# Mutating a helical minibinder against a Knr4/Smi1-like protein

The surface covered by the binder lies on a Knr4/Smi1-like domain-containing protein from Alcaligenaceae. It consists mostly of loops, with a few residues contributed by strands, and it mixes charged, polar and aromatic side chains with several glycines.

Target sequence: MDLLKSFTDIAQKAGFELPPELAAWYGEGVAHADADTPAMADVYDFEWISPEQCQQVIDEWLNPEAQDGIRFFPFAESGAGDAYCLVRLADGRQGVSMVWHDDDENDIEYDSFADFVAGTYLASYANLSYLGDDTQEIGKAMRASLEVTAPALPEHHAKIISAPARLSVQKRTFRTGPKAKPETVPSLLPQEDAENGAERFKRSSPIWFTVVARWDIE

Starting sequence of the 68-residue minibinder: MKVDIDEEEYGDVLQASMRVFYNIERLEKLLRKFPGSADRAEWQRELAGYQAEFGILARIMREWKKQN

This is the structural model for those sequences.
């Protein structure tokens, strides 16, 4: 299977040029659920989709006829069926969004695919409990993930997400909010550092947009 | 849809979702690595259960964030 050719064809028809990072991963066969260690491996709630799944999402849901002129290139999905997409609004504003399958309110949080990747890794470094509780195995898993992911990223993005992974995973305090009970979780960064780092890659103001939720498509 | 939970309960939901997600990933890897395993049917049943649970937890978290 030639993932790069298939996805390039789909992207061009949808009106997108593939980000260089994503094109590199398709060409290497690592933006694929069946890869031994895929790019973005062990990222929370993220699974690569096939070209057939990508085209089906476009044909059945995320197309400009159904979505008032908005164009989408879905490249991954959540466990709940939400679509991680490159998005271009009718007015030309664009970026990366996770589009909810069952909600019409959505937002573009990242200006670029590289920003999305870096922000996603950094946000996870505060709480890696979704990888288990063995700090040495978690550290090995994250370094293996980054070894596949980081080389195609711009130098700044690659360095900033890789540097914490060279440190030991430690048990640290994590709170979901100021009134929540603290939890001790495996982490690569103190929570404040992870969150501040991740915010550096997000838009300062998300771009809100409306889609017809998948359940409402006829 | 509205969810009527507080910040502490949201934290509990988040932690549960991470545990469930860990098991989904573990089972998906087993199914990919050993497609002819005698345990395939059991892994598929367990995976389906975790996926259903995860969908519920993810929806709760998303709706809570919209309200807060």
């Amino acid at each position: 299977m030639d993932l790069l050719k298939s996805f390039t064809d789909i992207a061009q028809k949808a009106g997108f040029e593939l980000p260089p990072e994503l094109a590199a991963w398709y060409g290497e066969g690592v933006a694929h659920a069946d890869a031994d260690t895929p790019a973005m491996a062990d990222v929370y709630d993220f699974e690569w989709i096939s070209p057939e799944q990508c085209q089906q999402v476009i044909d059945e849901w995320l197309n400009p006829e159904a979505q008032d002129g908005i164009r989408f290139f879905p490249f991954a999905e959540s466990g709940a069926g939400d679509a991680y997409c490159l998005v271009r609004l009718a007015d030309g504003r664009q970026g990366v969004s996770m589009v909810w399958h069952d909600d019409d309110e959505n937002d573009i949080e990242y200006d670029s695919f590289a920003d999305f990747v870096a922000g996603t890794y950094l946000a996870s470094y505060a709480n890696l409990s979704y990888l288990g509780d063995d700090t040495q195995e978690i550290g090995k898993a994250m370094r293996a993930s980054l070894e596949v992911t980081a080389p195609a990223l711009p130098e700044h993005h690659a360095k900033i997400i890789s540097a914490p992974a060279r440190l030991s995973v430690q048990k640290r305090t994590f709170r979901t909010g100021p009134k929540a009970k603290p939890e001790t979780v495996p982490s690569l960064l103190p929570q404040e550092d992870a969150e501040n780092g991740a915010e550096r890659f997000k838009r300062s103001s998300p771009i809100w947009f409306t889609v017809v939720a998948r359940w409402d498509i006829e | 849809m509205k969810v009527d939970i507080d910040e502490e309960e949201y934290g509990d939901v988040l932690q549960a979702s991470m545990r469930v997600f860990y098991n989904i990933e573990r089972l998906e890897k087993l199914l990919r690595k050993f497609p002819g395993s005698a345990d395939r049917a059991e892994w598929q049943r367990e995976l389906a259960g975790y996926q259903a649970e995860f969908g519920i937890l993810a929806r709760i978290m998303r709706e809570w964030k919209k309200q807060n």

All structures and outcomes here are computed, so statements about binding describe the quality of a modelled interface and have not been tested by experiment. Each mutant is made from the best design so far, called the parent, and compared with it. Mutations are always in the binder.

## Glu7Ser

Glu7Ser, in the first helix, is predicted to weaken binding. Serine removes a negative charge and generally favors helices less than glutamate does. Neither parent nor mutant can be placed reliably on the target, however, so no particular contact explains the loss. Glu7 stays.

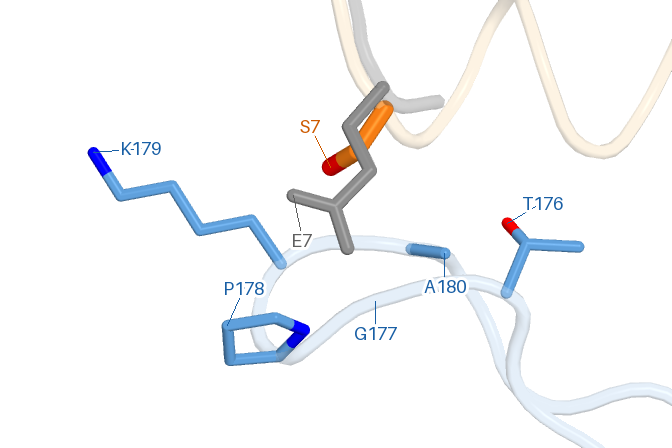
Glu7Ser is shown with the old side chain in gray, the new one in orange and target residues Thr176 to Ala180 in blue. In every panel, a dashed line is a polar contact in that particular model; only those that persist from model to model count as bonds in the text.

## Glu28Asp

Predicted binding is essentially unchanged by Glu28Asp. This mutation shortens a side chain of the first helix by one methylene group and preserves its charge. The binder's placement remains uncertain with either acid, and the parent is kept.

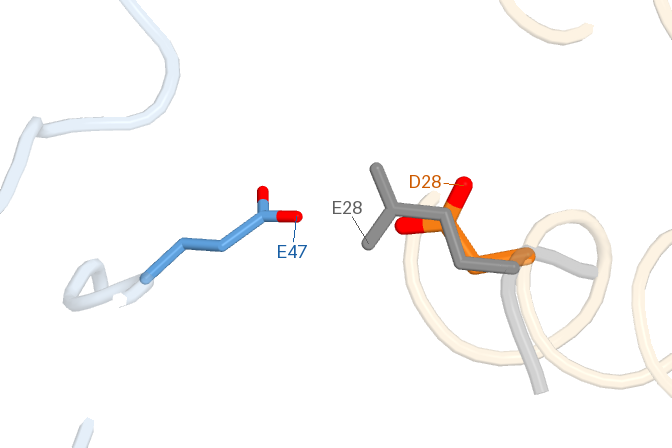
Glu28Asp is shown with target Glu47.

## Arg59Leu

In the second helix, Arg59Leu is predicted to weaken binding. Leucine suits a helix, but its side chain has neither the charge nor the hydrogen-bond donors of arginine. Those properties may matter here, although neither model is dependable enough to identify a partner. Arg59 is retained.

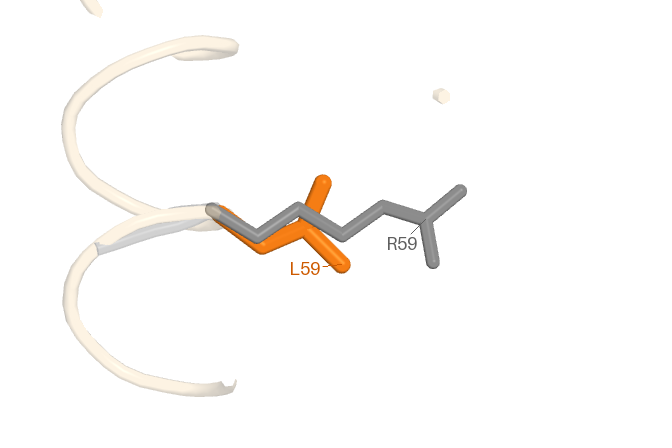
Arg59Leu is shown with the parent laid onto the mutant's pose and no target residue near enough to draw.

## Arg62Val

Weaker binding is predicted for Arg62Val, about a turn farther along the second helix. Valine removes a positive charge, and its branch close to the backbone is awkward in a helix. Without a trustworthy model of either complex, these possible costs cannot be separated. The mutation is dropped.

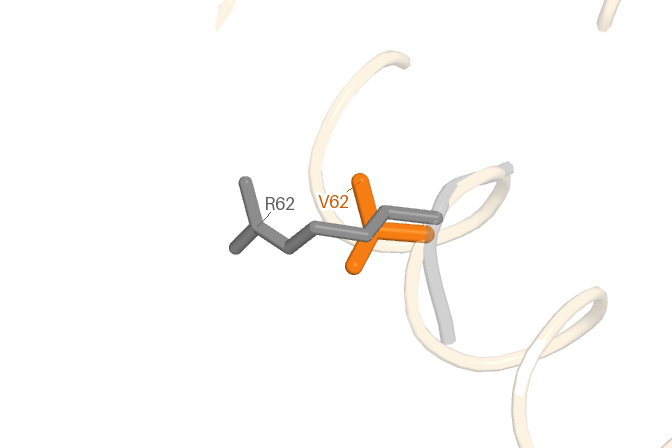
Arg62Val is shown with the parent superimposed on the mutant's pose and no target residue within drawing range.

## Met18Leu

Met18Leu, in the middle of the first helix, is predicted to weaken binding. Both residues are hydrophobic and similar in size, so the difference may lie in methionine's flexible, unbranched shape. Both complexes are too uncertain to confirm this, and the parent stands.

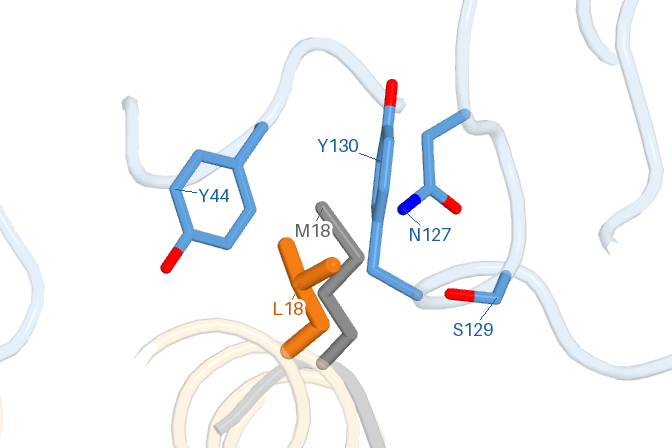
Met18Leu is shown with target Tyr44, Asn127, Ser129 and Tyr130.

## Met18Val

With Met18Val, binding is expected to weaken. Valine is also hydrophobic, but it is shorter than leucine and branches earlier. Contacts again cannot be assigned, though the two mutants together suggest that hydrophobicity alone is insufficient at this position. Methionine remains.

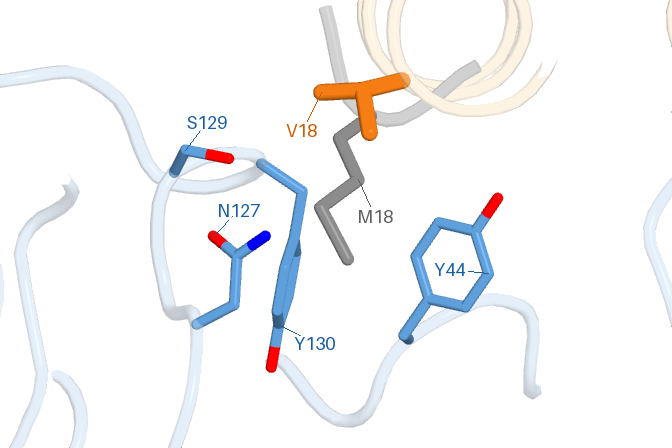
Met18Val is shown with target Tyr44, Asn127, Ser129 and Tyr130.

## Met18Gln

The prediction for Met18Gln is weaker binding. Glutamine has roughly the reach of methionine but ends in a polar amide. A need for a side chain that is both long and nonpolar would fit all three replacements, although no reliable bound structure supports that inference. Met18 is kept.

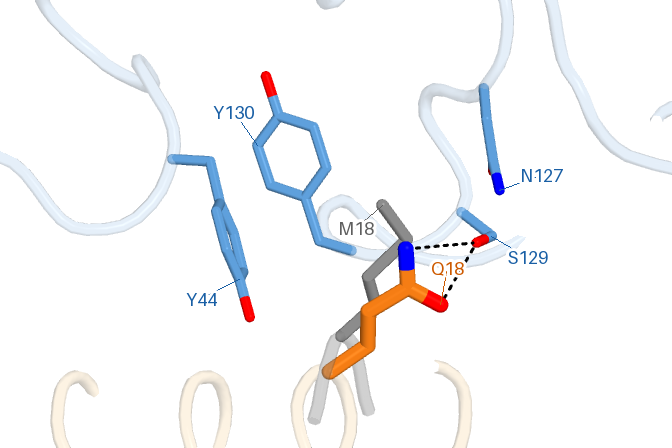
Met18Gln is shown with target Tyr44, Asn127, Ser129 and Tyr130.

## Glu63Arg

Glu63Arg, a charge reversal in the second helix, is predicted to weaken binding. Added positive charge might seem suited to a target with many acidic residues, but net charge is a poor guide here. Neither design docks convincingly, leaving the result unexplained. Glu63 stays.

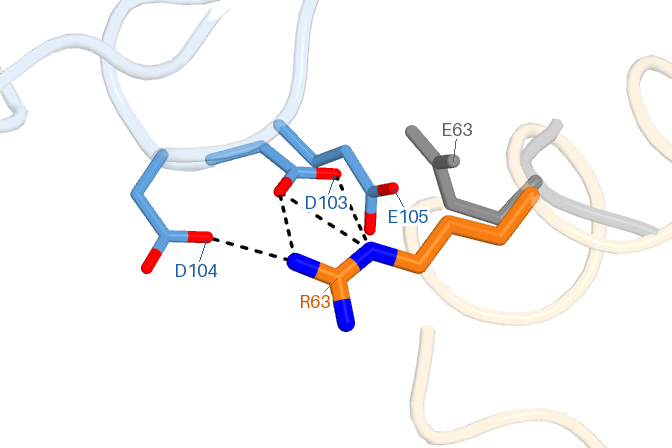
Glu63Arg is shown with target Asp103, Asp104 and Glu105, with the parent laid onto the mutant's pose.

## Glu28Arg

Glu28Arg, a charge reversal in the first helix, is predicted to strengthen binding. Whereas the parent has no well-defined placement, the mutant settles on the target with Arg28 lying against target Glu47 and forming a salt bridge to it.

Glutamate and aspartate would both present a negative charge to that carboxylate, which may explain why exchanging them makes little difference. Arginine supplies the opposite charge on a long side chain. This mutant becomes the parent.

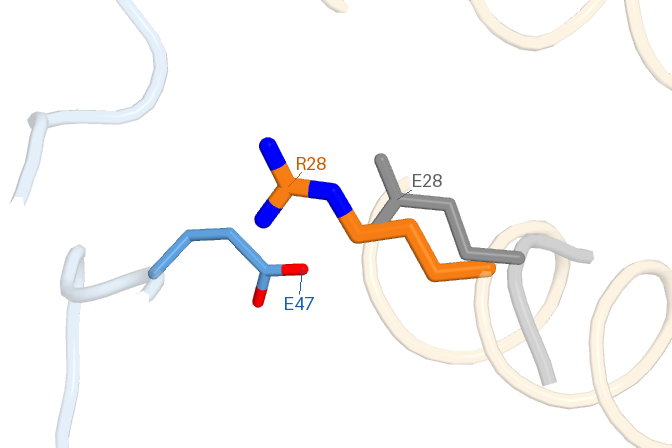
Glu28Arg is shown with target Glu47.

## Phe21Leu

Phe21Leu, in the first helix, is predicted to strengthen binding greatly. Both side chains rest against target Tyr44, Asp45 and Tyr130, so the changes in contacts lie elsewhere. Binder Glu7 gains a hydrogen bond to the backbone of target Ala180. Meanwhile, target Tyr44 loses a hydrogen bond with binder Ser17 and contact with binder Phe54, and the Arg28 salt bridge opens.

These exchanges do not readily account for so large a gain. One possibility is that the smaller leucine lets the helix sit more comfortably while keeping a nonpolar surface against the two tyrosines. Leu21 is carried forward with Arg28.

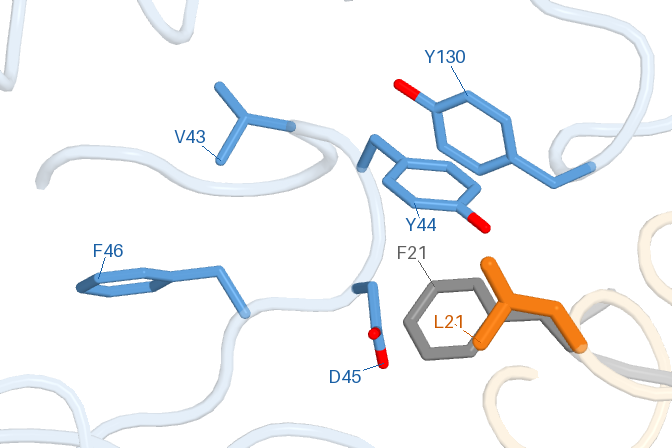
Phe21Leu is shown with target Val43, Tyr44, Asp45, Phe46 and Tyr130.

## Phe54Tyr

Binding is predicted to weaken with Phe54Tyr, in the second helix. Either ring lies against target Asp45, Gly79 and Ala80, and the tyrosine hydroxyl adds a hydrogen bond to Asp45. A hydroxyl entering an interface needs room and must shed water, and the new bond may not repay those costs. The parent keeps Phe54.

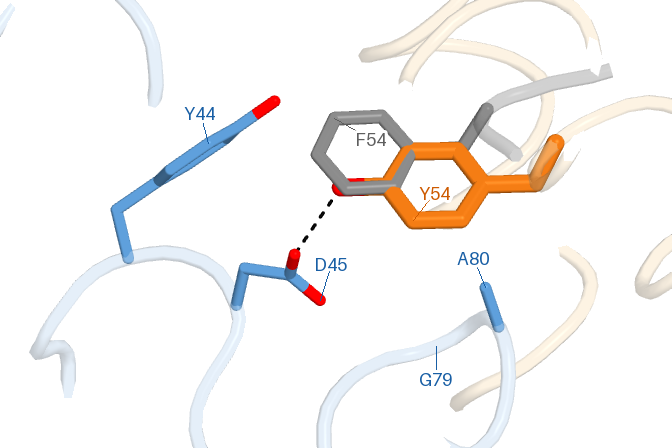
Phe54Tyr is shown with target Tyr44, Asp45, Gly79 and Ala80.

## Leu14Tyr

Stronger binding is predicted for Leu14Tyr, in the first helix. Like leucine, tyrosine contacts target Phe174 and Thr176, but its broad ring may cover this partly aromatic patch better. The neighboring binder residue Gln15 gains a hydrogen bond to target Glu183, and Arg28 recovers its salt bridge to target Glu47, so some of the benefit may be indirect. Tyr14 joins Leu21 and Arg28 in the parent.

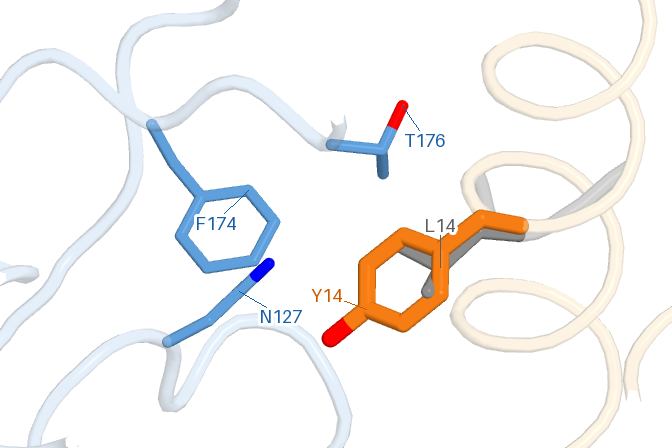
Leu14Tyr is shown with target Asn127, Phe174 and Thr176.

## Leu21Glu

Leu21Glu is predicted to weaken binding. Glutamate still meets target Tyr44, Asp45 and Tyr130 and adds a hydrogen bond to the backbone of Asp45, but it also brings a negative charge close to that residue's carboxylate.

Elsewhere, binder Gln15 loses its hydrogen bond to target Glu183, binder Arg32 loses a salt bridge to target Glu47, and binder Phe54 trades contact with target Ala80 for Tyr44. Repulsion and the cost of partly burying a charge probably outweigh the added bond. Leu21 stays.

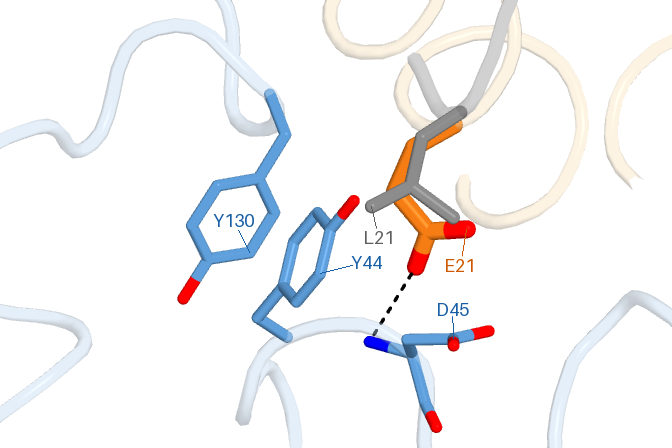
Leu21Glu is shown with target Tyr44, Asp45 and Tyr130.

## Tyr10Phe

Tyr10Phe leaves predicted binding about the same. This ring, early in the first helix, rests on target Thr176 with or without its hydroxyl, which suggests that the hydroxyl contributes little. The parent retains Tyr10.

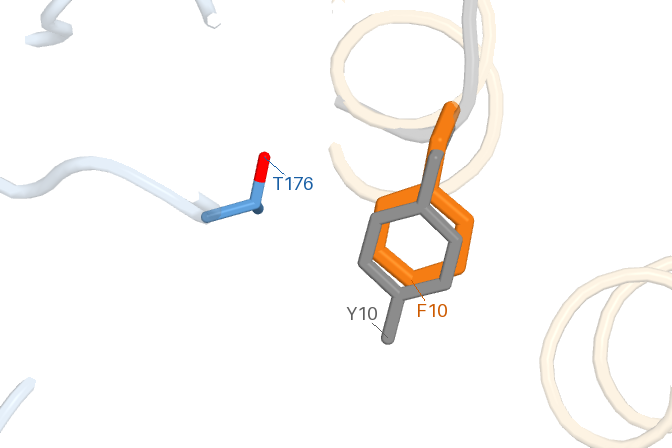
Tyr10Phe is shown with target Thr176.

## Glu8Val

Glu8Val has no appreciable effect on predicted binding. Near the start of the first helix, glutamate only grazes target Lys179 and Ala180, and valine just brushes Lys179. So marginal a contact probably explains why a large change in chemistry is tolerated. The mutation is not carried forward.

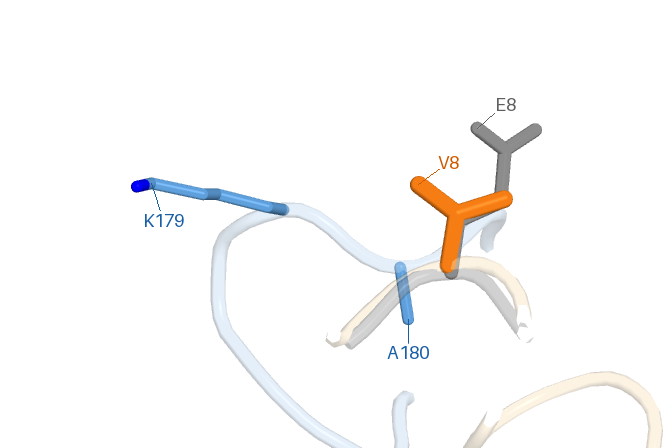
Glu8Val is shown with target Lys179 and Ala180.

## Tyr22Arg

With Tyr22Arg, in the first helix, predicted binding holds roughly steady. Tyrosine lies along target Tyr130, Leu131 and Gly132. Arginine gives up the Leu131 contact but adds a hydrogen bond to the backbone of target Ser129 and a salt bridge to target Asp133. The polar gains appear to balance the loss of the ring's packing, and Tyr22 is kept.

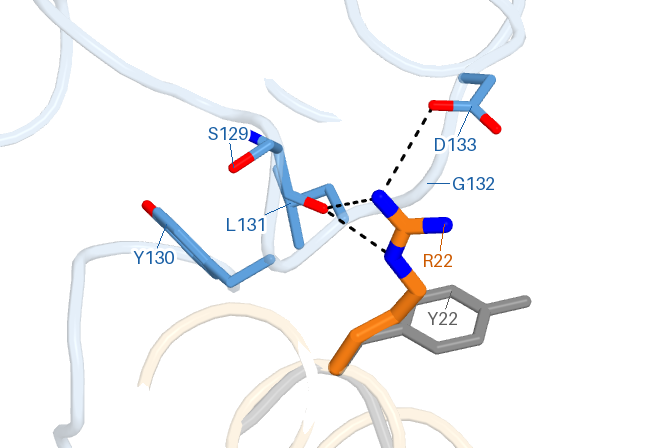
Tyr22Arg is shown with target residues Ser129 to Asp133.

## Leu21Lys

Leu21Lys is expected to weaken binding. Lysine preserves the contacts with target Tyr44, Asp45 and Tyr130 and forms a salt bridge to Asp45, while binder Arg32 loses its bridge to target Glu47.

Both charges thus fare worse than leucine, as does the bulkier phenylalanine. The simplest inference is that this site prefers a medium-sized nonpolar side chain, despite the acid beside it. The parent is unchanged.

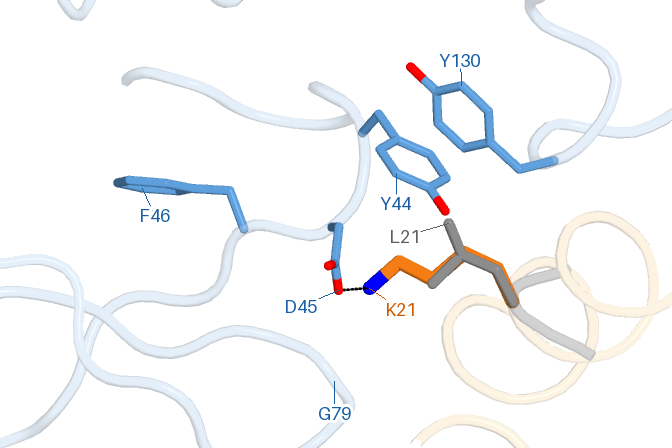
Leu21Lys is shown with target Tyr44, Asp45, Phe46, Gly79 and Tyr130.

## Leu14Tyr, Phe21Leu and Glu28Arg together

The best design of the series carries Leu14Tyr, Phe21Leu and Glu28Arg, spaced seven residues apart along one face of the first helix. Its interface is modelled with confidence, and it is predicted to bind far more strongly than the starting design.

Final sequence: MKVDIDEEEYGDVYQASMRVLYNIERLRKLLRKFPGSADRAEWQRELAGYQAEFGILARIMREWKKQN

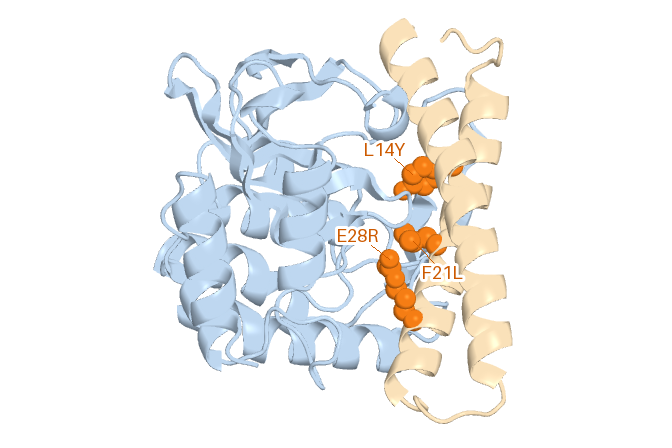
The whole final complex is shown with the target in pale blue, the binder in pale orange and the side chains that differ from the start as orange spheres.

## What the predictions favor on this target

Along the first helix, the predictions favor carefully sized, uncharged side chains against the target's aromatic residues. Leucine is the best residue tried at binder position 21, and tyrosine surpasses leucine at 14, beside target Phe174. In the final model, Met18 reaches target Tyr44, Asn127 and Tyr130, consistent with a preference for a long nonpolar chain. From the second helix, Phe54 covers target Asp45, Gly79 and Ala80, where a plain ring does better than a hydroxylated one.

Around these contacts, the models favor basic residues placed opposite particular acids. Binder Arg28 and Arg32 pair with target Glu47, and Lys29 with target Asp42. Binder Arg59, Arg62 and Lys66 engage the target's cluster of Asp102, Asp103 and Glu105, which may explain the cost of replacing either arginine. Binder Glu7 bonds to the backbone of target Lys179, a reach that serine may lack. Positions 8, 10 and 22 tolerate the one alternative tried at each.

The predictions argue against charge or aromatic bulk at 21, branched or polar replacements at 18, an acid at 28, and nonpolar replacements at 59 and 62. They also caution against matching charges by proximity alone: binder Glu63 ends up near target Asp103, yet arginine there is predicted to weaken the starting design. At positions 21 and 54, they favor a well-fitted nonpolar side chain even over one that adds a hydrogen bond or salt bridge.